Researcher: The site on this phage protein mixes exposed hydrophobic side chains with backbone groups that need hydrogen bonds, and it has charged residues at its rim. How does a helical minibinder satisfy all three?

The target sequence is MKRNRLSEVEKAVLATLKKGCANATTGGEIATITGYAPRLISSAISNLVIRHGVPIIGARVGIRNGYYIAETREELLEGLVSLKNQVKNEQKRLDVLMSIEDVTAYEKTLERG

The starting binder is MSSFLQNIFLNFVSALKHAESLEEVELIHQIMQEAVDELFDEEIEEAEENGFSEEEIQKIIDFFDSVFDQLDEAFDYRKEEFQ

The two are predicted to dock like this:
């Protein structure tokens, strides 16, 4: 069994991460739990991936970013595809809002100056 | 850099580190290029709708060109490990 020497920040951040997309931990939660600044957390996450080989996936949890540990290589690819699809979904949502122009309550809530 | 692009890079590096073949590296590269290209198209469209000047739009183009160059460098490095 190998001993893996992590920095104190890396240990603290890693301890906040869980396996699986349903268990993502947000950047805000990591900052609250660890007390570290966001820049140090970002650096630690990067080092966990690059130096230590931890398969961390970044994902959107609503309007926030979250992180979780992949259990399989398929999850890593799914993490990439999920972010690509999220871009398309945000574009679709904008198109819907812009197309409701003379027919619905949405136009009543948009003050046309 | 948007937090969305940062997540794309993180996921790319995670997937690339665990790729086991040149074929997987090529697939990861394609997925990442598609994701960044879709984000680029969205940013340009949004900038045009918000009345950005041609100079401001060119800055967006130059930024994304830099992103694509960095992606290509990362892929070239990883591909060499498989020869």
């Amino acid at each position: 069994m190998k001993r893996n020497r992590l920095s104190e920040v890396e240990k603290a951040v890693l301890a906040t991460l869980k396996k699986g997309c349903a268990n993502a931990t947000t950047g805000g939660e990591i900052a609250t739990i660890t007390g570290y600044a966001p820049r140090l957390i970002s650096s630690a996450i990067s080092n966990l991936v690059i130096r230590h080989g931890v398969p961390i996936i970044g994902a959107r949890v609503g309007i926030r970013n979250g992180y979780y540990i992949a259990e399989t290589r398929e999850e890593l690819l799914e993490g990439l595809v999920s972010l690509k699809n999220q871009v398309k979904n945000e574009q679709k949502r904008l198109d819907v809002l812009m197309s409701i122009e003379d027919v619905t309550a949405y136009e009543k809530t948009l003050e046309r100056g | 850099m948007s937090s969305f692009l940062q997540n794309i890079f993180l996921n790319f590096v995670s997937a690339l580190k665990h790729a086991e073949s040149l074929e997987e590296v090529e697939l990861i590269h394609q997925i990442m290029q598609e994701a960044v290209d879709e984000l680029f198209d969205e940013e340009i469209e949004e900038a045009e709708e918000n009345g950005f000047s041609e100079e401001e739009i060119q800055k967006i183009i130059d930024f994304f060109d830099s992103v694509f160059d960095q992606l290509d460098e990362a892929f070239d490095y990883r591909k060499e490990e498989f020869q």

Modeller: At the start, the binder's first helix lies along the target's Ile56 to Gly58 strand and against its Val49, Leu80 and Leu83. The second helix forms salt bridges with target Arg73, Lys84 and Lys88. All structures and outcomes here are computed, not measured.

Researcher: Is binding lost with aspartate in place of the binder's Leu39?

Modeller: Yes, predicted binding declines. Leu39 only grazes target Val87, and the variant has no reliable pose. A charge may be unwelcome beside that nonpolar side chain, though so light a contact explains little. The starting design remains the current lead.

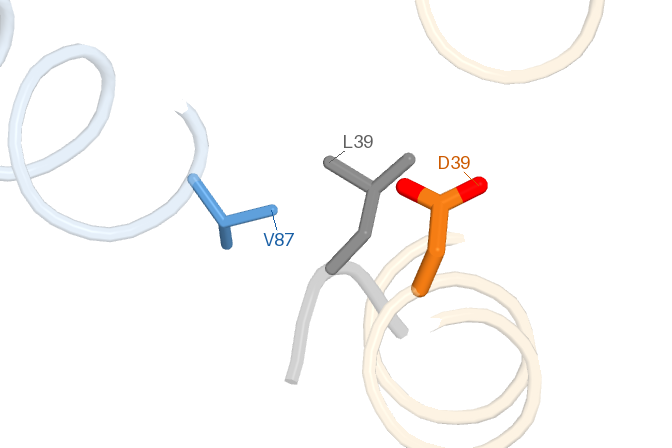
Aspartate in place of Leu39 near target Val87, with the old side chain gray, the new one orange and target residues blue. Each close-up shows one of several predicted models, with close polar atoms joined by dashes; the discussion ignores those that don't recur across predictions.

Researcher: Do tyrosine in place of Asn7, methionine in place of Ser14 and Ile31, and tryptophan in place of Glu34 make a better or a worse binder?

Modeller: A worse one, by prediction, with no dependable pose. In the lead, Asn7 sits against target Gly58 and Leu83, Ser14 hydrogen-bonds to the backbone of target Ile56, Ile31 meets target Leu80 and Val81, and Glu34 pairs with target Lys84. Added bulk or lost polar partners could be responsible, but no single replacement can be blamed.

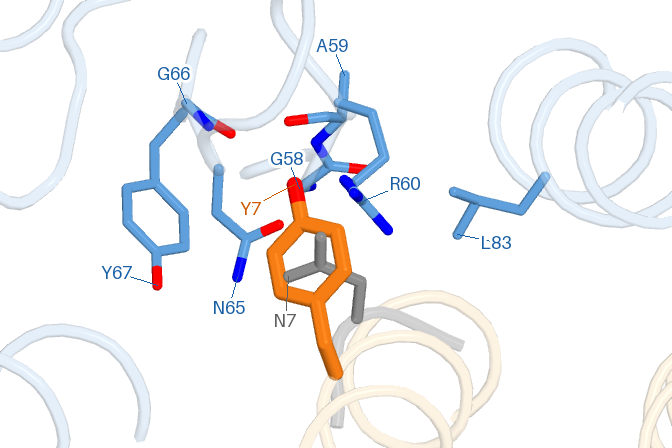
Tyrosine in place of Asn7, laid onto the earlier pose near target Gly58, Asn65, Tyr67 and Leu83.

Researcher: Is it correct that arginine in place of Glu48 outperforms the current lead?

Modeller: No, predicted performance is on par. Neither side chain at this second-helix position keeps contact with the target, which probably explains why reversing the charge matters little. Glu48 stays.

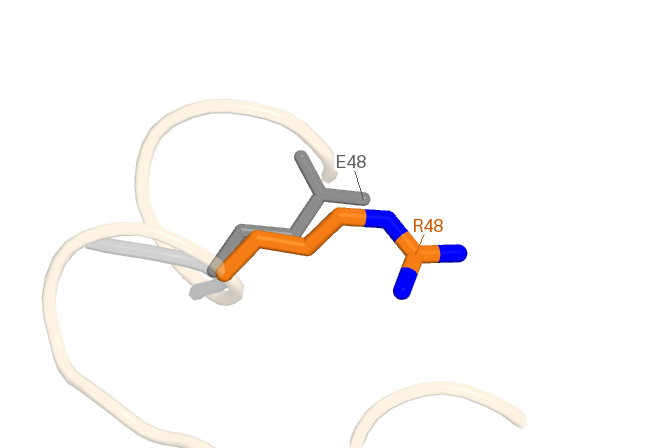
Arginine in place of Glu48, with the old binder laid onto the new pose and no target residue close enough to draw.

Researcher: Does binding suffer with aspartate in place of Asn11?

Modeller: Yes, it is predicted to decline, and no convincing pose emerges. Asn11 nestles among target Ile57, Leu80 and Leu83 and hydrogen-bonds to the backbone of target Gly58 and Gly79. Aspartate is about the same size, but its side chain cannot donate a hydrogen bond, and burying its charge is probably costly.

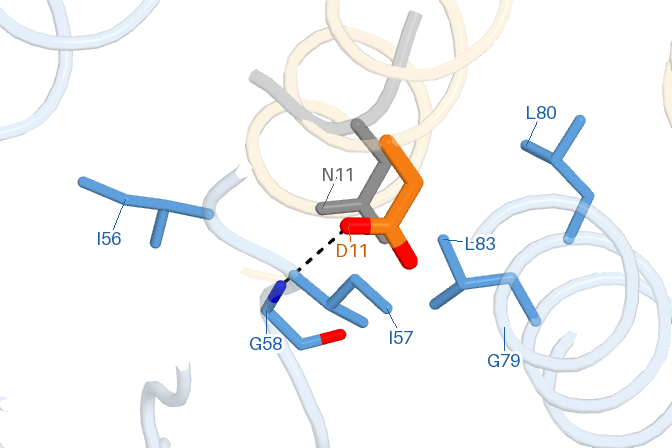
Aspartate in place of Asn11 among target Ile57, Gly58, Gly79, Leu80 and Leu83.

Researcher: Is the binder better or worse with leucine in place of Asn7 and isoleucine in place of Leu10?

Modeller: Better, as modelled, and this becomes the current lead. Leu7 keeps the contacts with target Gly58 and Leu83 and adds Ala59, Arg60, Asn65 and Tyr67. Ile10 retains target Ile45 and Val49, trading Tyr67 for Ser46, Ile56 and Tyr106. The two aliphatic side chains seem to cover the surface around the strand more fully, though their shares cannot be separated.

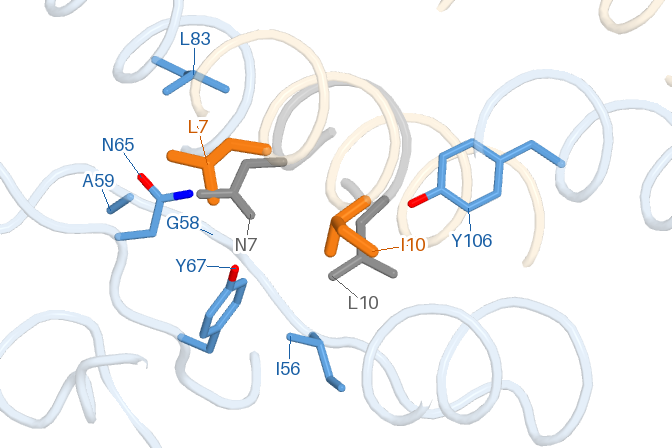
Leucine in place of Asn7 and isoleucine in place of Leu10 near target Ile56, Gly58, Tyr67 and Leu83, with the old binder laid onto the new pose.

Researcher: Would a variant with lysine in place of Ser14, asparagine in place of His18, serine in place of Ile31 and tyrosine in place of Glu81 outperform the lead?

Modeller: No, it is predicted to underperform badly, without a trustworthy pose. Ser14's bond to the target's Ile56 backbone is at stake, along with His18's bond to target Gly53 and its packing against Pro55 and Leu76. Serine also offers target Leu80 and Val81 less nonpolar surface than Ile31 does. Glu81 has no lasting contact. The loss may come from several of these changes together.

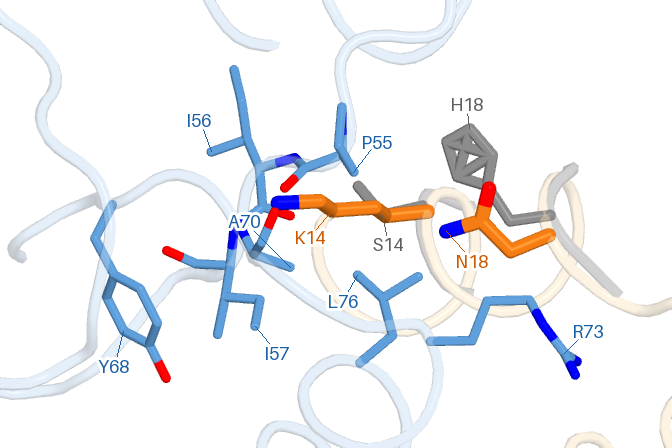
Asparagine in place of His18 and lysine in place of Ser14, laid onto the earlier pose near target Pro55, Ile56 and Leu76.

Researcher: Is binding lost with phenylalanine in place of Gln6?

Modeller: No, the prediction is a gain, giving a new lead. Gln6 hydrogen-bonds to target Ser42, whereas the ring rests against both Ser42 and Tyr67. Aromatic packing appears to be worth more here than that bond. The binder's Met1 and Leu5 also reach target Tyr106, and its Phe9 meets target Ile50.

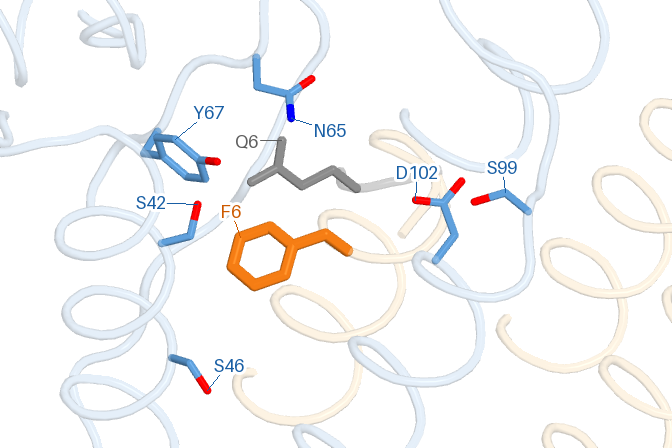
Phenylalanine in place of Gln6 near target Ser42 and Tyr67.

Researcher: Does threonine in place of Asn11 make the binder better or worse?

Modeller: Neither; predicted binding stays comparable. Threonine keeps the hydrogen bond to the target's Gly58 backbone and loses the one to Gly79, but packs against Gly79 and Leu83 as well as Ile57 and Leu80. Being small, neutral and able to donate a hydrogen bond may be enough. The lead keeps Asn11.

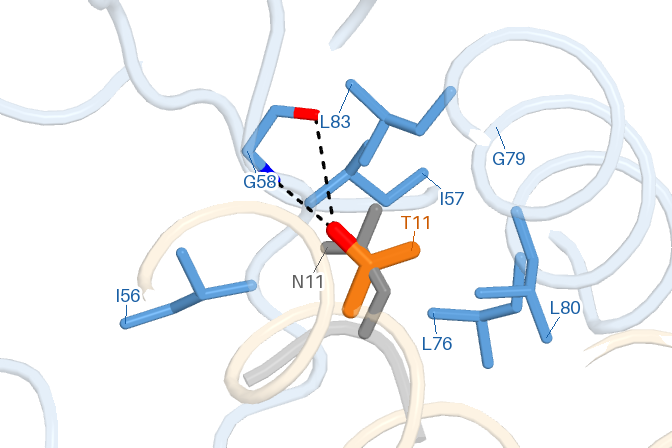
Threonine in place of Asn11 among target Gly58, Gly79, Leu80 and Leu83.

Researcher: Is it fair to say that tyrosine in place of Phe12 and His18, arginine in place of Glu38 and lysine in place of Glu45 together outperform the lead?

Modeller: Yes, they do in the prediction, and all four carry forward. Tyr18 keeps histidine's contacts with target Gly53, Pro55 and Leu76, and its backbone gains a hydrogen bond to target Arg73. Glu38 by now only brushes target Val87 and Lys88, while Arg38 lies against Val87 and Lys84 and bonds to the Lys84 backbone. Position 12 skims target Leu80 either way, and position 45 makes no steady contact. Positions 18 and 38 are plausible contributors, but neither is tested alone.

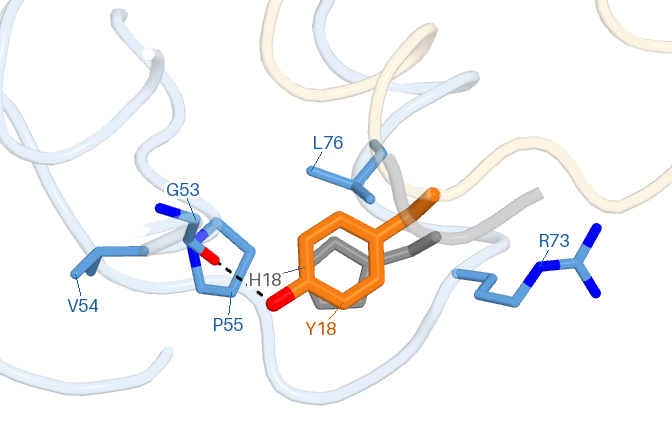
Tyrosine in place of His18 near target Gly53, Pro55, Arg73 and Leu76.

Researcher: Does binding drop with methionine in place of Lys59?

Modeller: No, it is predicted to hold. Neither residue at this third-helix position engages the target steadily, and the binder's Phe4 loses contact with target Glu90 at no evident cost. The lead is unchanged.

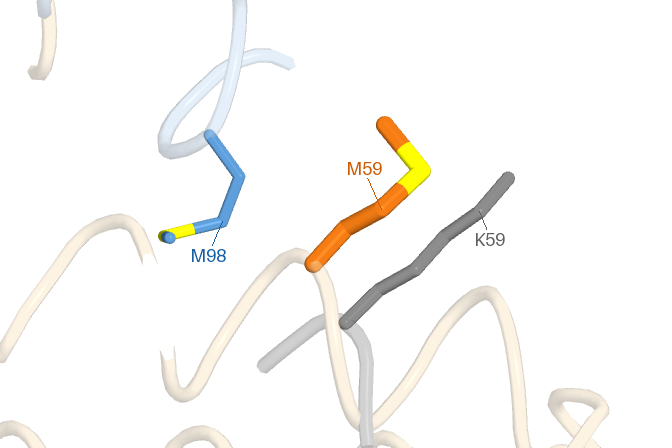
Methionine in place of Lys59 near target Met98.

Researcher: Is arginine in place of Ser66 better or worse?

Modeller: Neither; the computed result is comparable. Like serine, arginine finds no lasting partner from this part of the third helix. Elsewhere the binder's Glu34 gains packing against target Lys84, but Ser66 stays.

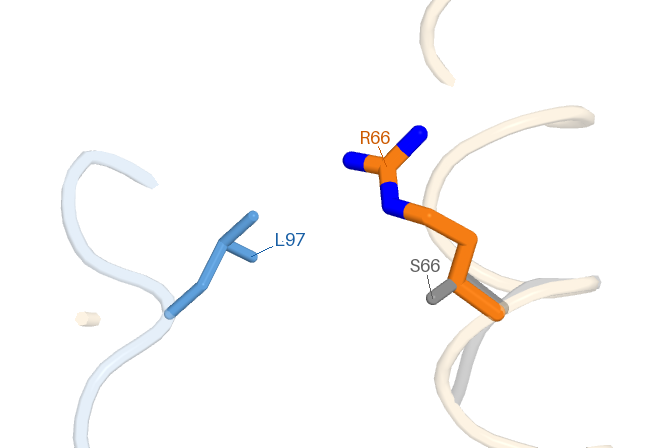
Arginine in place of Ser66 near target Leu97, with the old binder laid onto the new pose.

Researcher: Does leucine in place of Ile60 outperform the lead?

Modeller: No, they are predicted to be level. Both isomers at this third-helix position lack steady target contact. A new contact between the binder's Glu46 and target Lys92 brings no clear benefit, so Ile60 stays.

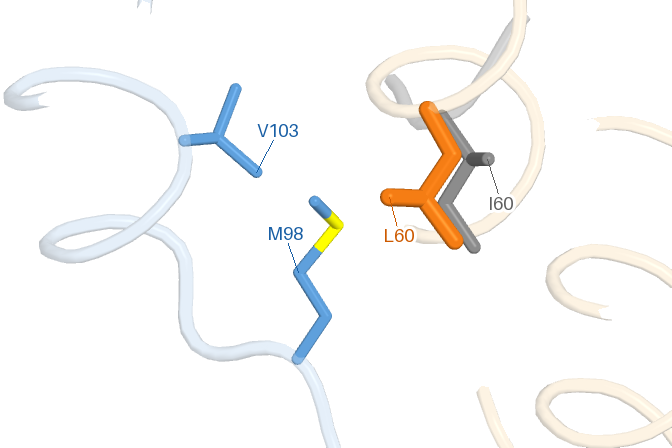
Leucine in place of Ile60 near target Met98 and Val103, with the old binder laid onto the new pose.

Researcher: Is binding lost with leucine in place of Ile60 plus tryptophan in place of Phe63?

Modeller: No, modelled binding is preserved. Leu60 again has no steady partner, and tryptophan leans on target Val103 just as phenylalanine does, so the larger ring seems to add nothing useful. Neither is kept.

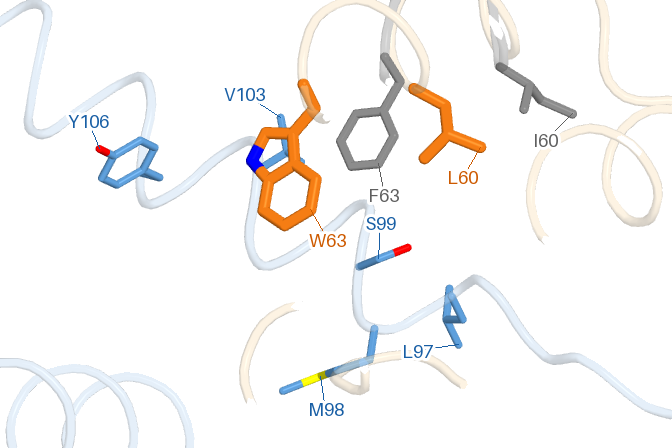
Tryptophan in place of Phe63 and leucine in place of Ile60 near target Met98, Val103 and Tyr106.

Researcher: Does leucine in place of Ile8 give a better or a worse binder?

Modeller: A better one, by prediction, and it becomes the current lead. Both residues touch only target Leu83, so the contacts do not explain the gain. Leucine may fit more snugly, or its greater helix propensity may steady the first helix.

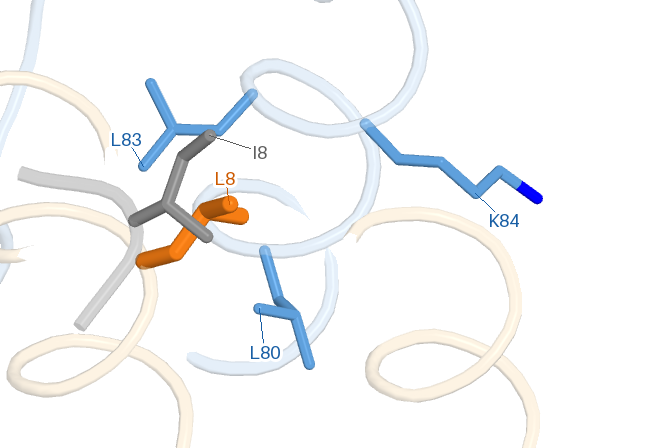
Leucine in place of Ile8 near target Leu80, Leu83 and Lys84.

Researcher: Is it correct that phenylalanine in place of Asn11 outperforms the lead?

Modeller: No, it is predicted to do far worse, and no credible pose remains. The ring cannot make asparagine's hydrogen bonds to target Gly58 and Gly79, and it is probably too large for the space between the target's strand and helix. Asn11 stays.

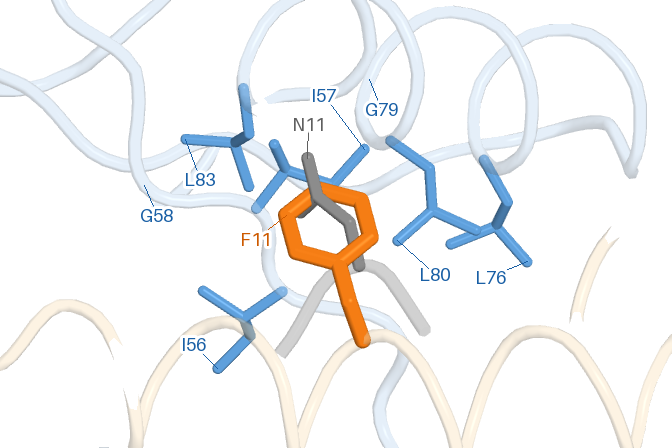
Phenylalanine in place of Asn11 among target Ile57, Gly58, Gly79 and Leu83.

Researcher: Does binding fall with histidine in place of Phe6?

Modeller: No, it is expected to be maintained. Histidine keeps target Ser42 and Tyr67 as neighbours, loses the contact Phe6 now has with Ile45, and adds a hydrogen bond to Tyr67. A flat ring, polar or not, seems to suit this spot. Phe6 stays.

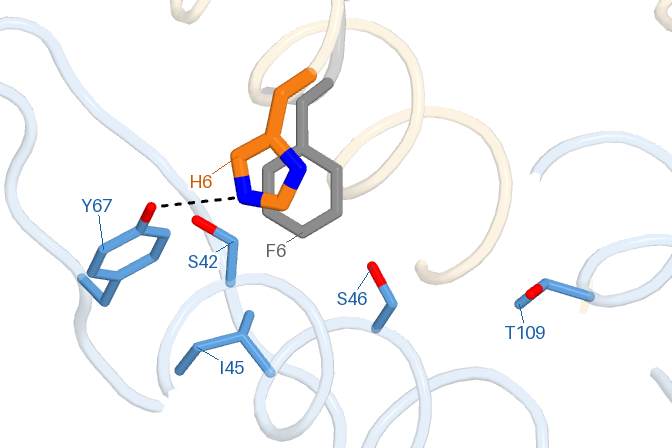
Histidine in place of Phe6 near target Ser42, Ile45 and Tyr67.

Researcher: Which design is best overall?

Modeller: The current lead, which carries Phe6, Leu7, Leu8, Ile10, Tyr12, Tyr18, Arg38 and Lys45. It is predicted to bind far better than the start, and its interface is modelled with confidence.

Its sequence is MSSFLFLLFINYVSALKYAESLEEVELIHQIMQEAVDRLFDEEIKEAEENGFSEEEIQKIIDFFDSVFDQLDEAFDYRKEEFQ

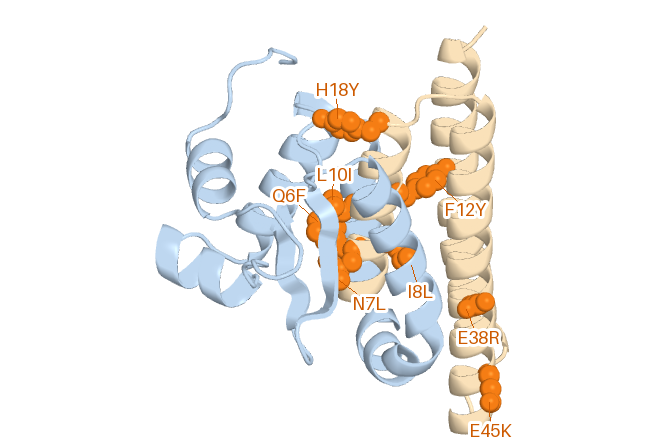
The whole final complex, with the target pale blue, the binder pale orange and side chains that differ from the start as orange spheres.

Researcher: What does this target want from a binder?

Modeller: The predictions favor an interface carried mainly by the first helix. They prefer a ring at binder position 6 against target Tyr67, leucine at 8 against target Leu83, and leucine at 7 paired with isoleucine at 10 beside the target's strand. Position 11 needs a small, neutral hydrogen-bond donor, asparagine or threonine, for the target's Gly58 backbone. Negative charge or a bulky ring there is best avoided.

The best design also keeps Ser14 bonded to the target's Ile56 backbone, a ring at 18 against target Pro55 and Leu76, and Ile31 on target Leu80 and Val81, although these positions are only varied in groups. At the rim, its Glu20 and Glu24 pair with target Arg73, its Glu34 pairs with target Lys84, and its Arg38 reaches that lysine's backbone. Position 39 favors leucine over aspartate beside target Val87. The replacements tried at position 48 and on their own in the third helix leave predicted binding much the same.